User: What surface does this nanobody cover on its target, a bacterial DUF302 domain-containing protein?

Target: MASSFYTVESKLSAADAAKRLQEAVLKEKYGVIDVLNLKQIMAGKGVTYDDEAIVVSVCEPNYARKFLTLENTVASCLPCRISVTSRRGKTYISLPLPSAMFGLFSNGELAKAGAETEAALKRMVDAAKA

Starting nanobody: EVQLLESGGGLVQPGGSLRLSCAASGRTFSILETGWFRQAPGKGREFVATISNNGYQIYYGDSVKGRFTISRDNSKNTAYLQMNSLRAEDTAVYYCAANLIVHLRPLRPSDVDYWGQGTQVTVSS

A model of the two together, with the target as the first chain:
Amino acid sequence: MASSFYTVESKLSAADAAKRLQEAVLKEKYGVIDVLNLKQIMAGKGVTYDDEAIVVSVCEPNYARKFLTLENTVASCLPCRISVTSRRGKTYISLPLPSAMFGLFSNGELAKAGAETEAALKRMVDAAKA
Amino acid sequence: EVQLLESGGGLVQPGGSLRLSCAASGRTFSILETGWFRQAPGKGREFVATISNNGYQIYYGDSVKGRFTISRDNSKNTAYLQMNSLRAEDTAVYYCAANLIVHLRPLRPSDVDYWGQGTQVTVSS
Repeated sequence: MASSFYTVESKLSAADAAKRLQEAVLKEKYGVIDVLNLKQIMAGKGVTYDDEAIVVSVCEPNYARKFLTLENTVASCLPCRISVTSRRGKTYISLPLPSAMFGLFSNGELAKAGAETEAALKRMVDAAKA
Repeated sequence: EVQLLESGGGLVQPGGSLRLSCAASGRTFSILETGWFRQAPGKGREFVATISNNGYQIYYGDSVKGRFTISRDNSKNTAYLQMNSLRAEDTAVYYCAANLIVHLRPLRPSDVDYWGQGTQVTVSS
């Protein structure tokens, strides 16, 4: 079974990997729509989480329009959310692959269109490894 | 490119309050991290506050924690700095700052992509 995620270990701290990831997103002419620090958000609500959990939301607007044109309800899965997390002192960057995630919609044209973005998304993730 | 225009500076007595505004134009404001720095005479630019593009991550400089509040209104393309319990030491030119990268930490001047022109705040009897 093909993996639904592209996951790599980074040698950087989670904060530094998230910064490098955002730089790579801009280099690929994608936009960074949102950056969430889930640890900080939970702490602000009184919930302690001891590892890092950062979500970088990325979007290319022409592809977003293409996806929404093919399947309007895909909006619930947009933008693409790349995680930068830690566990046992190691940093991981994880990309949910659009072709796999869009499979929820049982729409082959949507899944094919999603796959077109995967090479760029993987390059972004790889840039943040070191 | 982004242009930032501060307003709201002025003269205020110790213990008073001011609200600074930073109006942004050019790029979509909702993707920008924004923040404030200040520069007192003879000193470098000091980090005051930053707020992420979505408003969920906020950091303050130690000297202003509990007295200043940063906020933003993406529908108005504007960031705000509410300054309460002002002291003479808060006298400075205040600069709005904006970035394409969300840093998730207190900023350094070298992190800033775009600077405003500055607005003078004077706290004096």

Advisor: The site spans neighboring strands and their flanking helices, although the starting nanobody has no reliable placement there. Every structure and binding effect discussed here is a computational prediction, not a measurement. Mutations are all in the binder, numbered sequentially rather than by an antibody scheme, and each mutant is compared with the current lead, initially the starting sequence.

User: What do Y59H in CDR2 and I101T and L104G in CDR3 do together?

Advisor: None of the original residues has a known partner, and the mutant is predicted to bind more weakly. It also lacks a dependable pose. Losing hydrophobic surface may matter, but the mutations cannot be separated.

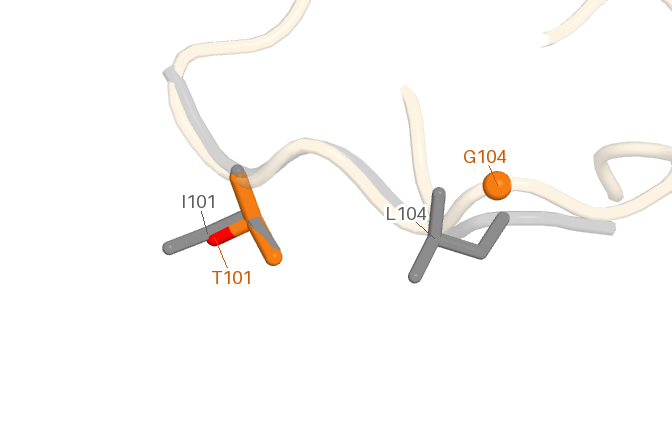
I101T and L104G, with no target residue near enough to draw; close-ups show old side chains in gray, new ones in orange and target residues in blue. Each close-up shows one of several predicted models, with close polar atoms joined by dashes; the description keeps to bonds found in a majority of the models.

User: And Y59T with I101T?

Advisor: These replace the same unplaced tyrosine and isoleucine, and are expected to hurt. Threonine offers less nonpolar surface than either, but no settled interface confirms that explanation.

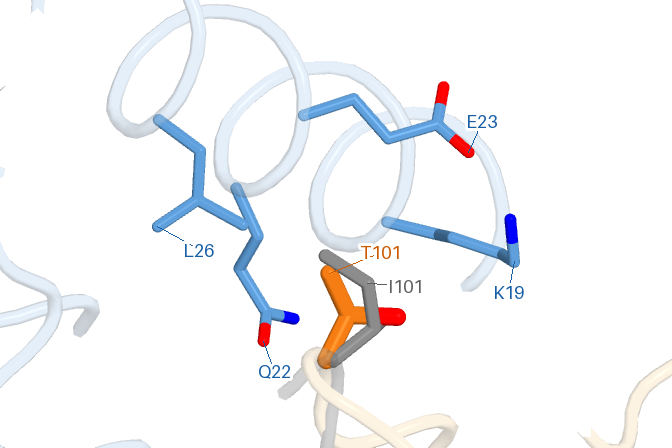
I101T with the target's Lys19, Gln22, Glu23 and Leu26.

User: What about Q57R in CDR2 with H103R in CDR3?

Advisor: Neither Gln57 nor His103 has established contacts. The predicted effect is negative. Both loops gain positive charge, and the binder's position stays uncertain.

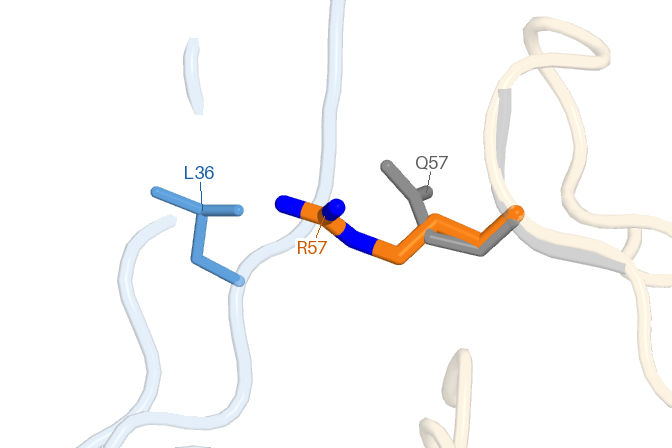
Q57R with the target's Leu36.

User: How does Q57Y fare alone?

Advisor: Replacing that glutamine, whose partners are unknown, is computed to be unfavorable. The aromatic ring brings no clear pose, so the cause is unresolved.

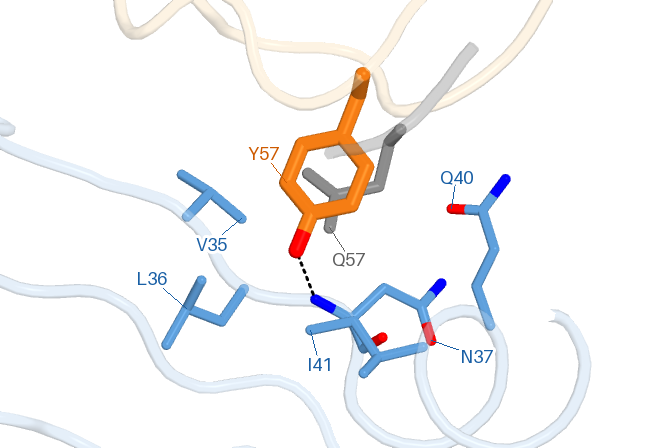
Q57Y with the target's Val35, Leu36, Asn37, Gln40 and Ile41.

User: Suppose I31L in CDR1 is paired with Y59F?

Advisor: Ile31 and Tyr59 have no defined contacts, and predicted binding is about unchanged. Rearranging a branch and removing a hydroxyl are conservative changes, and the placement remains unsettled.

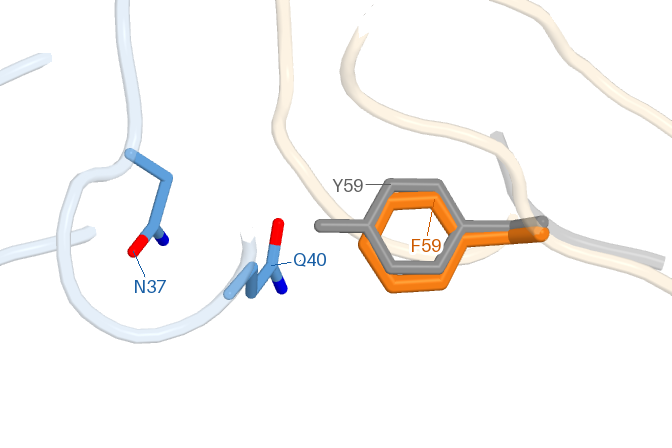
Y59F with the target's Asn37 and Gln40.

User: What happens with N53Y, I101L and L104N?

Advisor: Asn53 in CDR2, like the two CDR3 residues, has no assignable partner. The combination is predicted to destabilize the complex. It changes bulk, branching and polarity at once, with no trustworthy pose to show which matters.

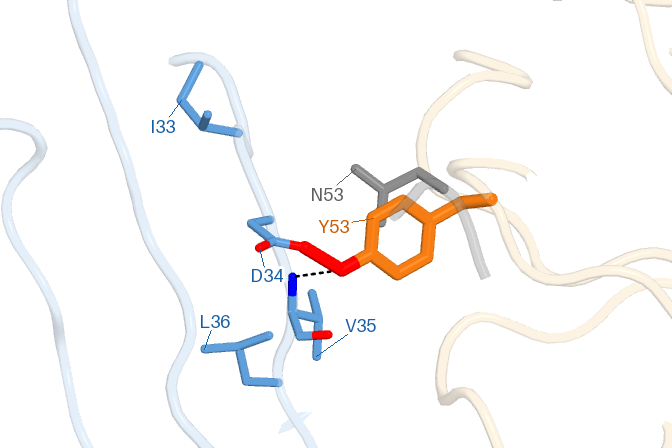
N53Y with the target's Ile33, Asp34, Val35 and Leu36.

User: And N54L with Q57R, both in CDR2?

Advisor: The contacts of these two amides are undetermined, and weaker binding is predicted on replacing them. Leucine gives up side-chain hydrogen bonding and arginine adds charge, but the binder still has no definite position.

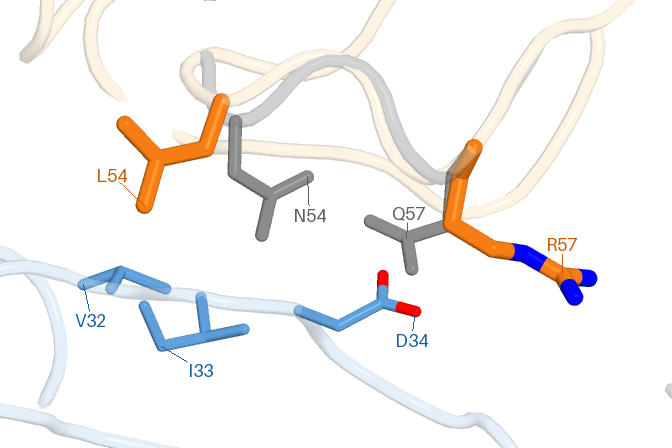
Q57R and N54L with the target's Val32, Ile33 and Asp34.

User: What if I31V and L32F in CDR1 accompany Q57Y?

Advisor: Again the old residues cannot be placed against the target. The set is expected to hurt, and its pose is unresolved. Q57Y is unfavorable alone, so this says little about CDR1.

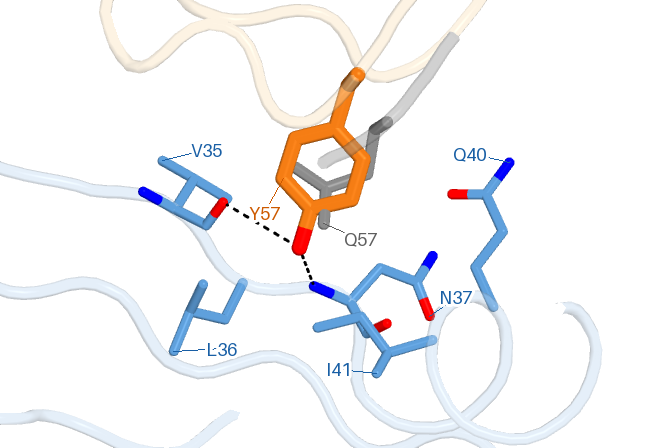
Q57Y with the target's Val35, Leu36, Asn37, Gln40 and Ile41.

User: What does V102D do in CDR3?

Advisor: Val102 has no identifiable partner, and its replacement is computed to be unfavorable. No firm pose emerges, though a charge would be costly if this position has to be buried.

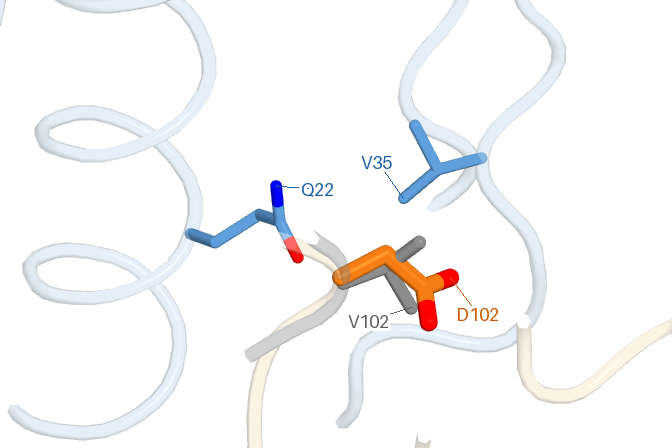
V102D with the target's Gln22 and Val35.

User: How about L32P with Q57N?

Advisor: Neither Leu32 nor Gln57 has reliable contacts beforehand. This mutant is predicted to bind far more tightly and becomes the current lead. It adopts a well-defined pose, with Pro32 grazing the target's Val32 and Asn57 hydrogen-bonding to the backbone of the target's Val35. Proline may hold CDR1 in a suitable shape, and the shorter amide may suit the strand edge, but this pair alone cannot divide the credit.

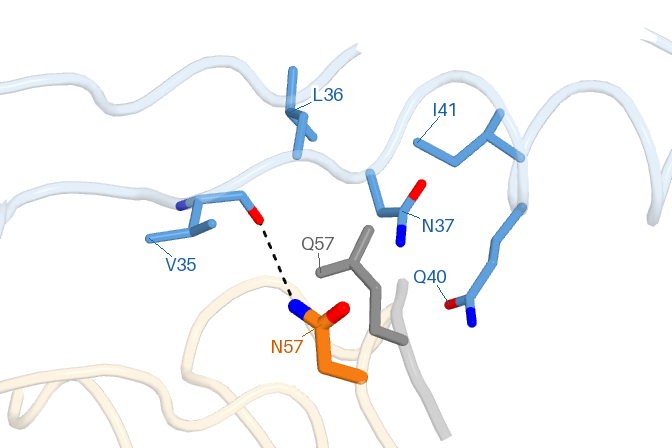
Q57N with the target's Val35, Leu36, Asn37, Gln40 and Ile41.

User: What follows from P32F?

Advisor: Pro32 only brushes the target's Val32. Replacing it is predicted to destabilize the complex greatly, and the defined pose disappears. So light a contact hardly explains that, which suggests that proline's backbone restraint or compact size is what counts.

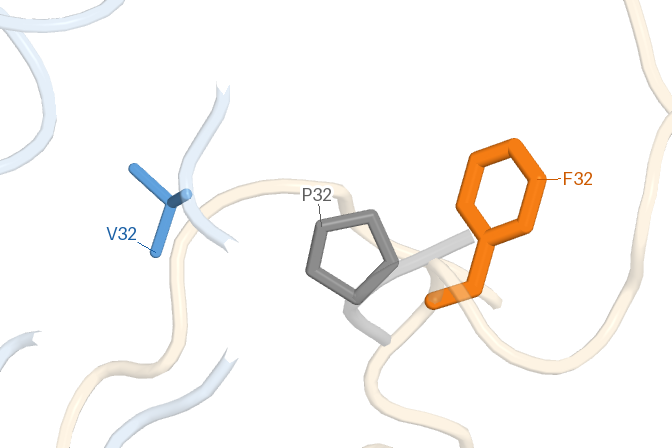
P32F with the target's Val32.

User: What about Y59H on the current lead?

Advisor: The binder's Tyr59 makes glancing contact with the target's Gln40. The predicted effect is roughly neutral, and the lead stands. His59 has no persistent target contact, so the tyrosine probably contributes little in this design.

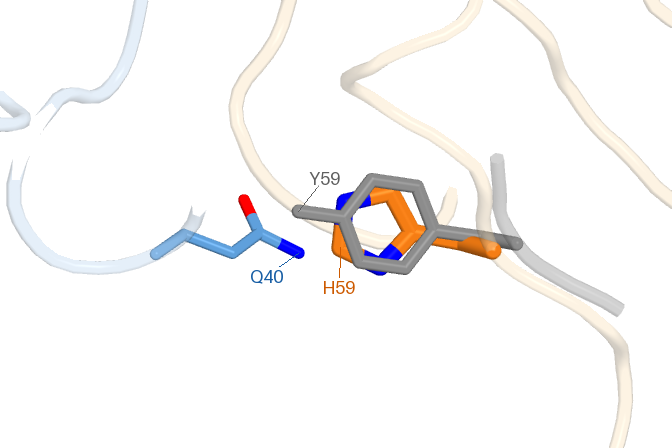
Y59H with the target's Gln40.

User: And N54Q with L104R?

Advisor: The binder's Asn54 packs against the target's Asp34 and hydrogen-bonds both to it and to the Val35 backbone, while Leu104 rests on that valine. The mutant is predicted to bind much more weakly and loses its clear placement. A longer amide may misalign the hydrogen bonds, or arginine may bring charge onto a nonpolar patch; either could be responsible.

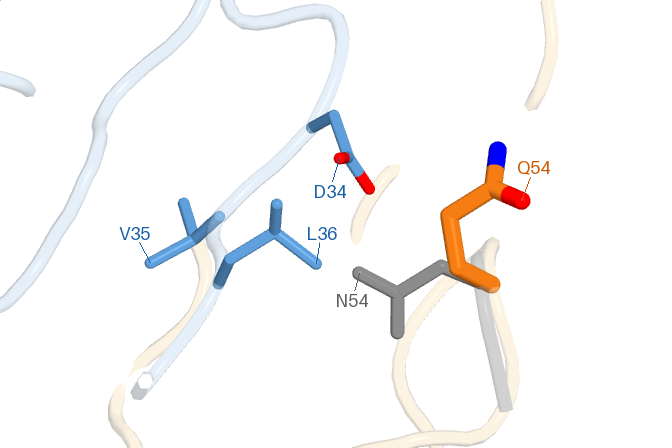
N54Q with the target's Asp34, Val35 and Leu36.

User: What do N57Q, L104M and R105S do together?

Advisor: Asn57 bonds to the backbone of the target's Val35, Leu104 lies against that residue, and Arg105 skims the target's Lys19. The combination is expected to help and becomes the current lead.

Met104 now reaches the target's Ile54 as well as Val35. The restored Gln57 lightly touches the target from Val35 to Asn37 and at Gln40, so Asn57's hydrogen bond appears dispensable. Ser105 has no lasting contact. Flexible methionine may fill the hydrophobic patch better, and removing Arg105 may ease repulsion, although the binder's Arg108 now sits near Lys19. No single mutation can be credited.

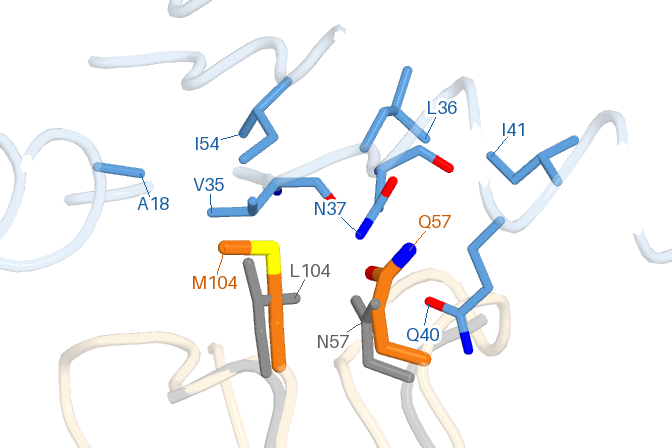
L104M and N57Q with the target's Ala18, Val35, Leu36, Asn37, Gln40, Ile41 and Ile54.

User: How does V102I compare?

Advisor: Val102 sits against the target's Val35, and its backbone hydrogen-bonds to the target's Gln22. The predicted effect is negative. Ile102 keeps these interactions and also meets the target's Asp34, while the binder's Gln57 gains a bond to the Val35 backbone. The contacts do not explain the loss, though extra bulk beside a carboxylate could be awkward.

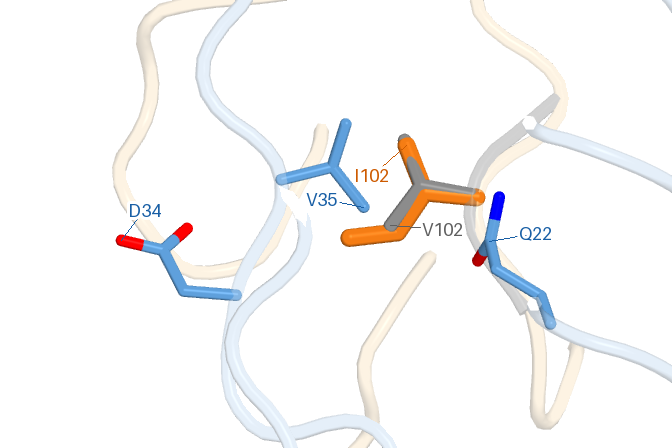
V102I with the target's Gln22, Asp34 and Val35.

User: What about S30W in CDR1?

Advisor: Ser30 has no consistent contact with the target. The mutation is predicted to stabilize the complex and is carried into the current lead. Trp30 lies across the target's Gly31, Ile33 and Cys59. Glycine's lack of a side chain probably leaves room for the broad ring to cover nonpolar strand surface that serine leaves unused.

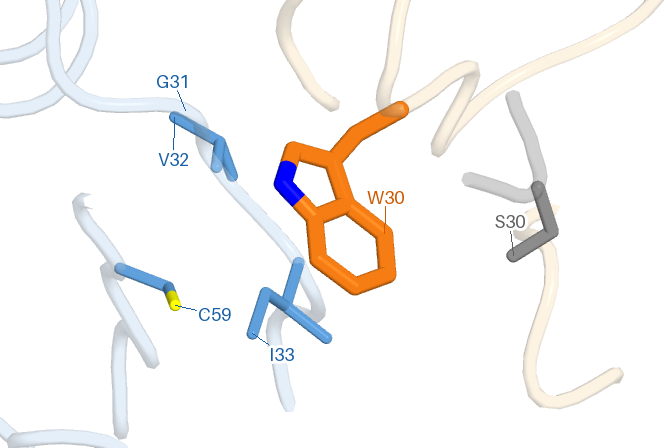
S30W with the target's Gly31, Val32, Ile33 and Cys59.

User: And I101Y?

Advisor: Ile101 nestles against Lys19, Gln22 and Leu26 on a target helix. Tyrosine is computed to be unfavorable here. It keeps Gln22 and Leu26 and gains packing and a hydrogen bond with Glu23, but loses Lys19. An exposed hydrogen bond may not repay the loss of isoleucine's fit.

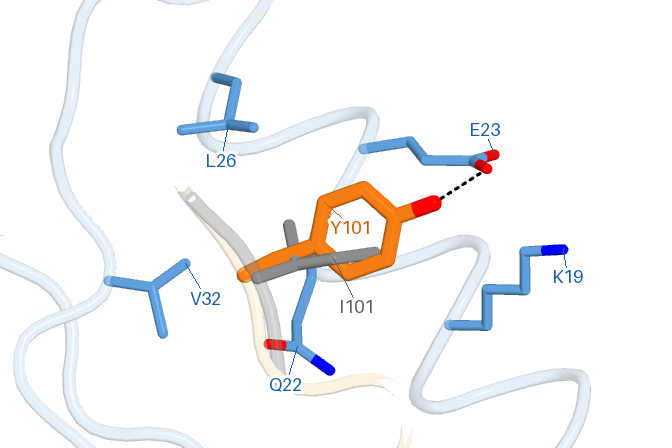
I101Y with the target's Lys19, Gln22, Glu23, Leu26 and Val32.

User: Which design is best overall?

Advisor: The one carrying S30W, L32P, L104M and R105S, with position 57 back at glutamine. It has a confidently modelled interface and is predicted to bind far more tightly than the start.

Final nanobody: EVQLLESGGGLVQPGGSLRLSCAASGRTFWIPETGWFRQAPGKGREFVATISNNGYQIYYGDSVKGRFTISRDNSKNTAYLQMNSLRAEDTAVYYCAANLIVHMSPLRPSDVDYWGQGTQVTVSS

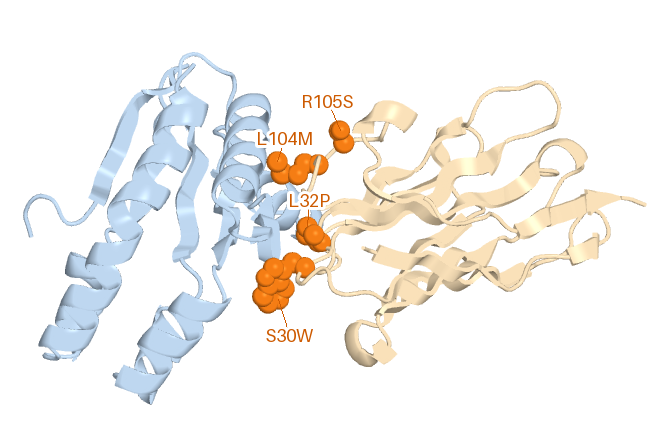
The final complex, with the target pale blue, the binder pale orange and side chains that differ from the start as orange spheres.

User: What does this target want from a binder?

Advisor: The predictions favor nonpolar packing around hydrogen bonds to a target strand. In CDR1, they favor compact, rigid Pro32 by the target's Val32 and a large aromatic, Trp30, over its Gly31, Ile33 and Cys59. The binder's Phe29 also contacts the target's Pro61.

In CDR2, the short amides Asn53 and Asn54 bond to the target backbone at Ile33 and Val35, although neither is tested alone. Tyr56 covers the target's Leu36 and Ile41, and Gln57 meets its Asn37. Tyr59 bonds to the target's Gln40 in the final model, but tolerates histidine in an earlier lead.

In CDR3, aliphatic side chains of the appropriate size are favored: Leu100 and Ile101 against the helix bearing the target's Leu26, Val102 on its Val35 with a backbone bond to Gln22, and Met104 on its Val35 and Ile54.

The predictions argue against phenylalanine at binder position 32, tyrosine at 57 or 101, aspartate or isoleucine at 102, and N54Q combined with L104R. Positive charge near the target's Lys19 may also be worth avoiding. Added contacts alone do not ensure tighter predicted binding, as the side chain apparently has to fit the space available.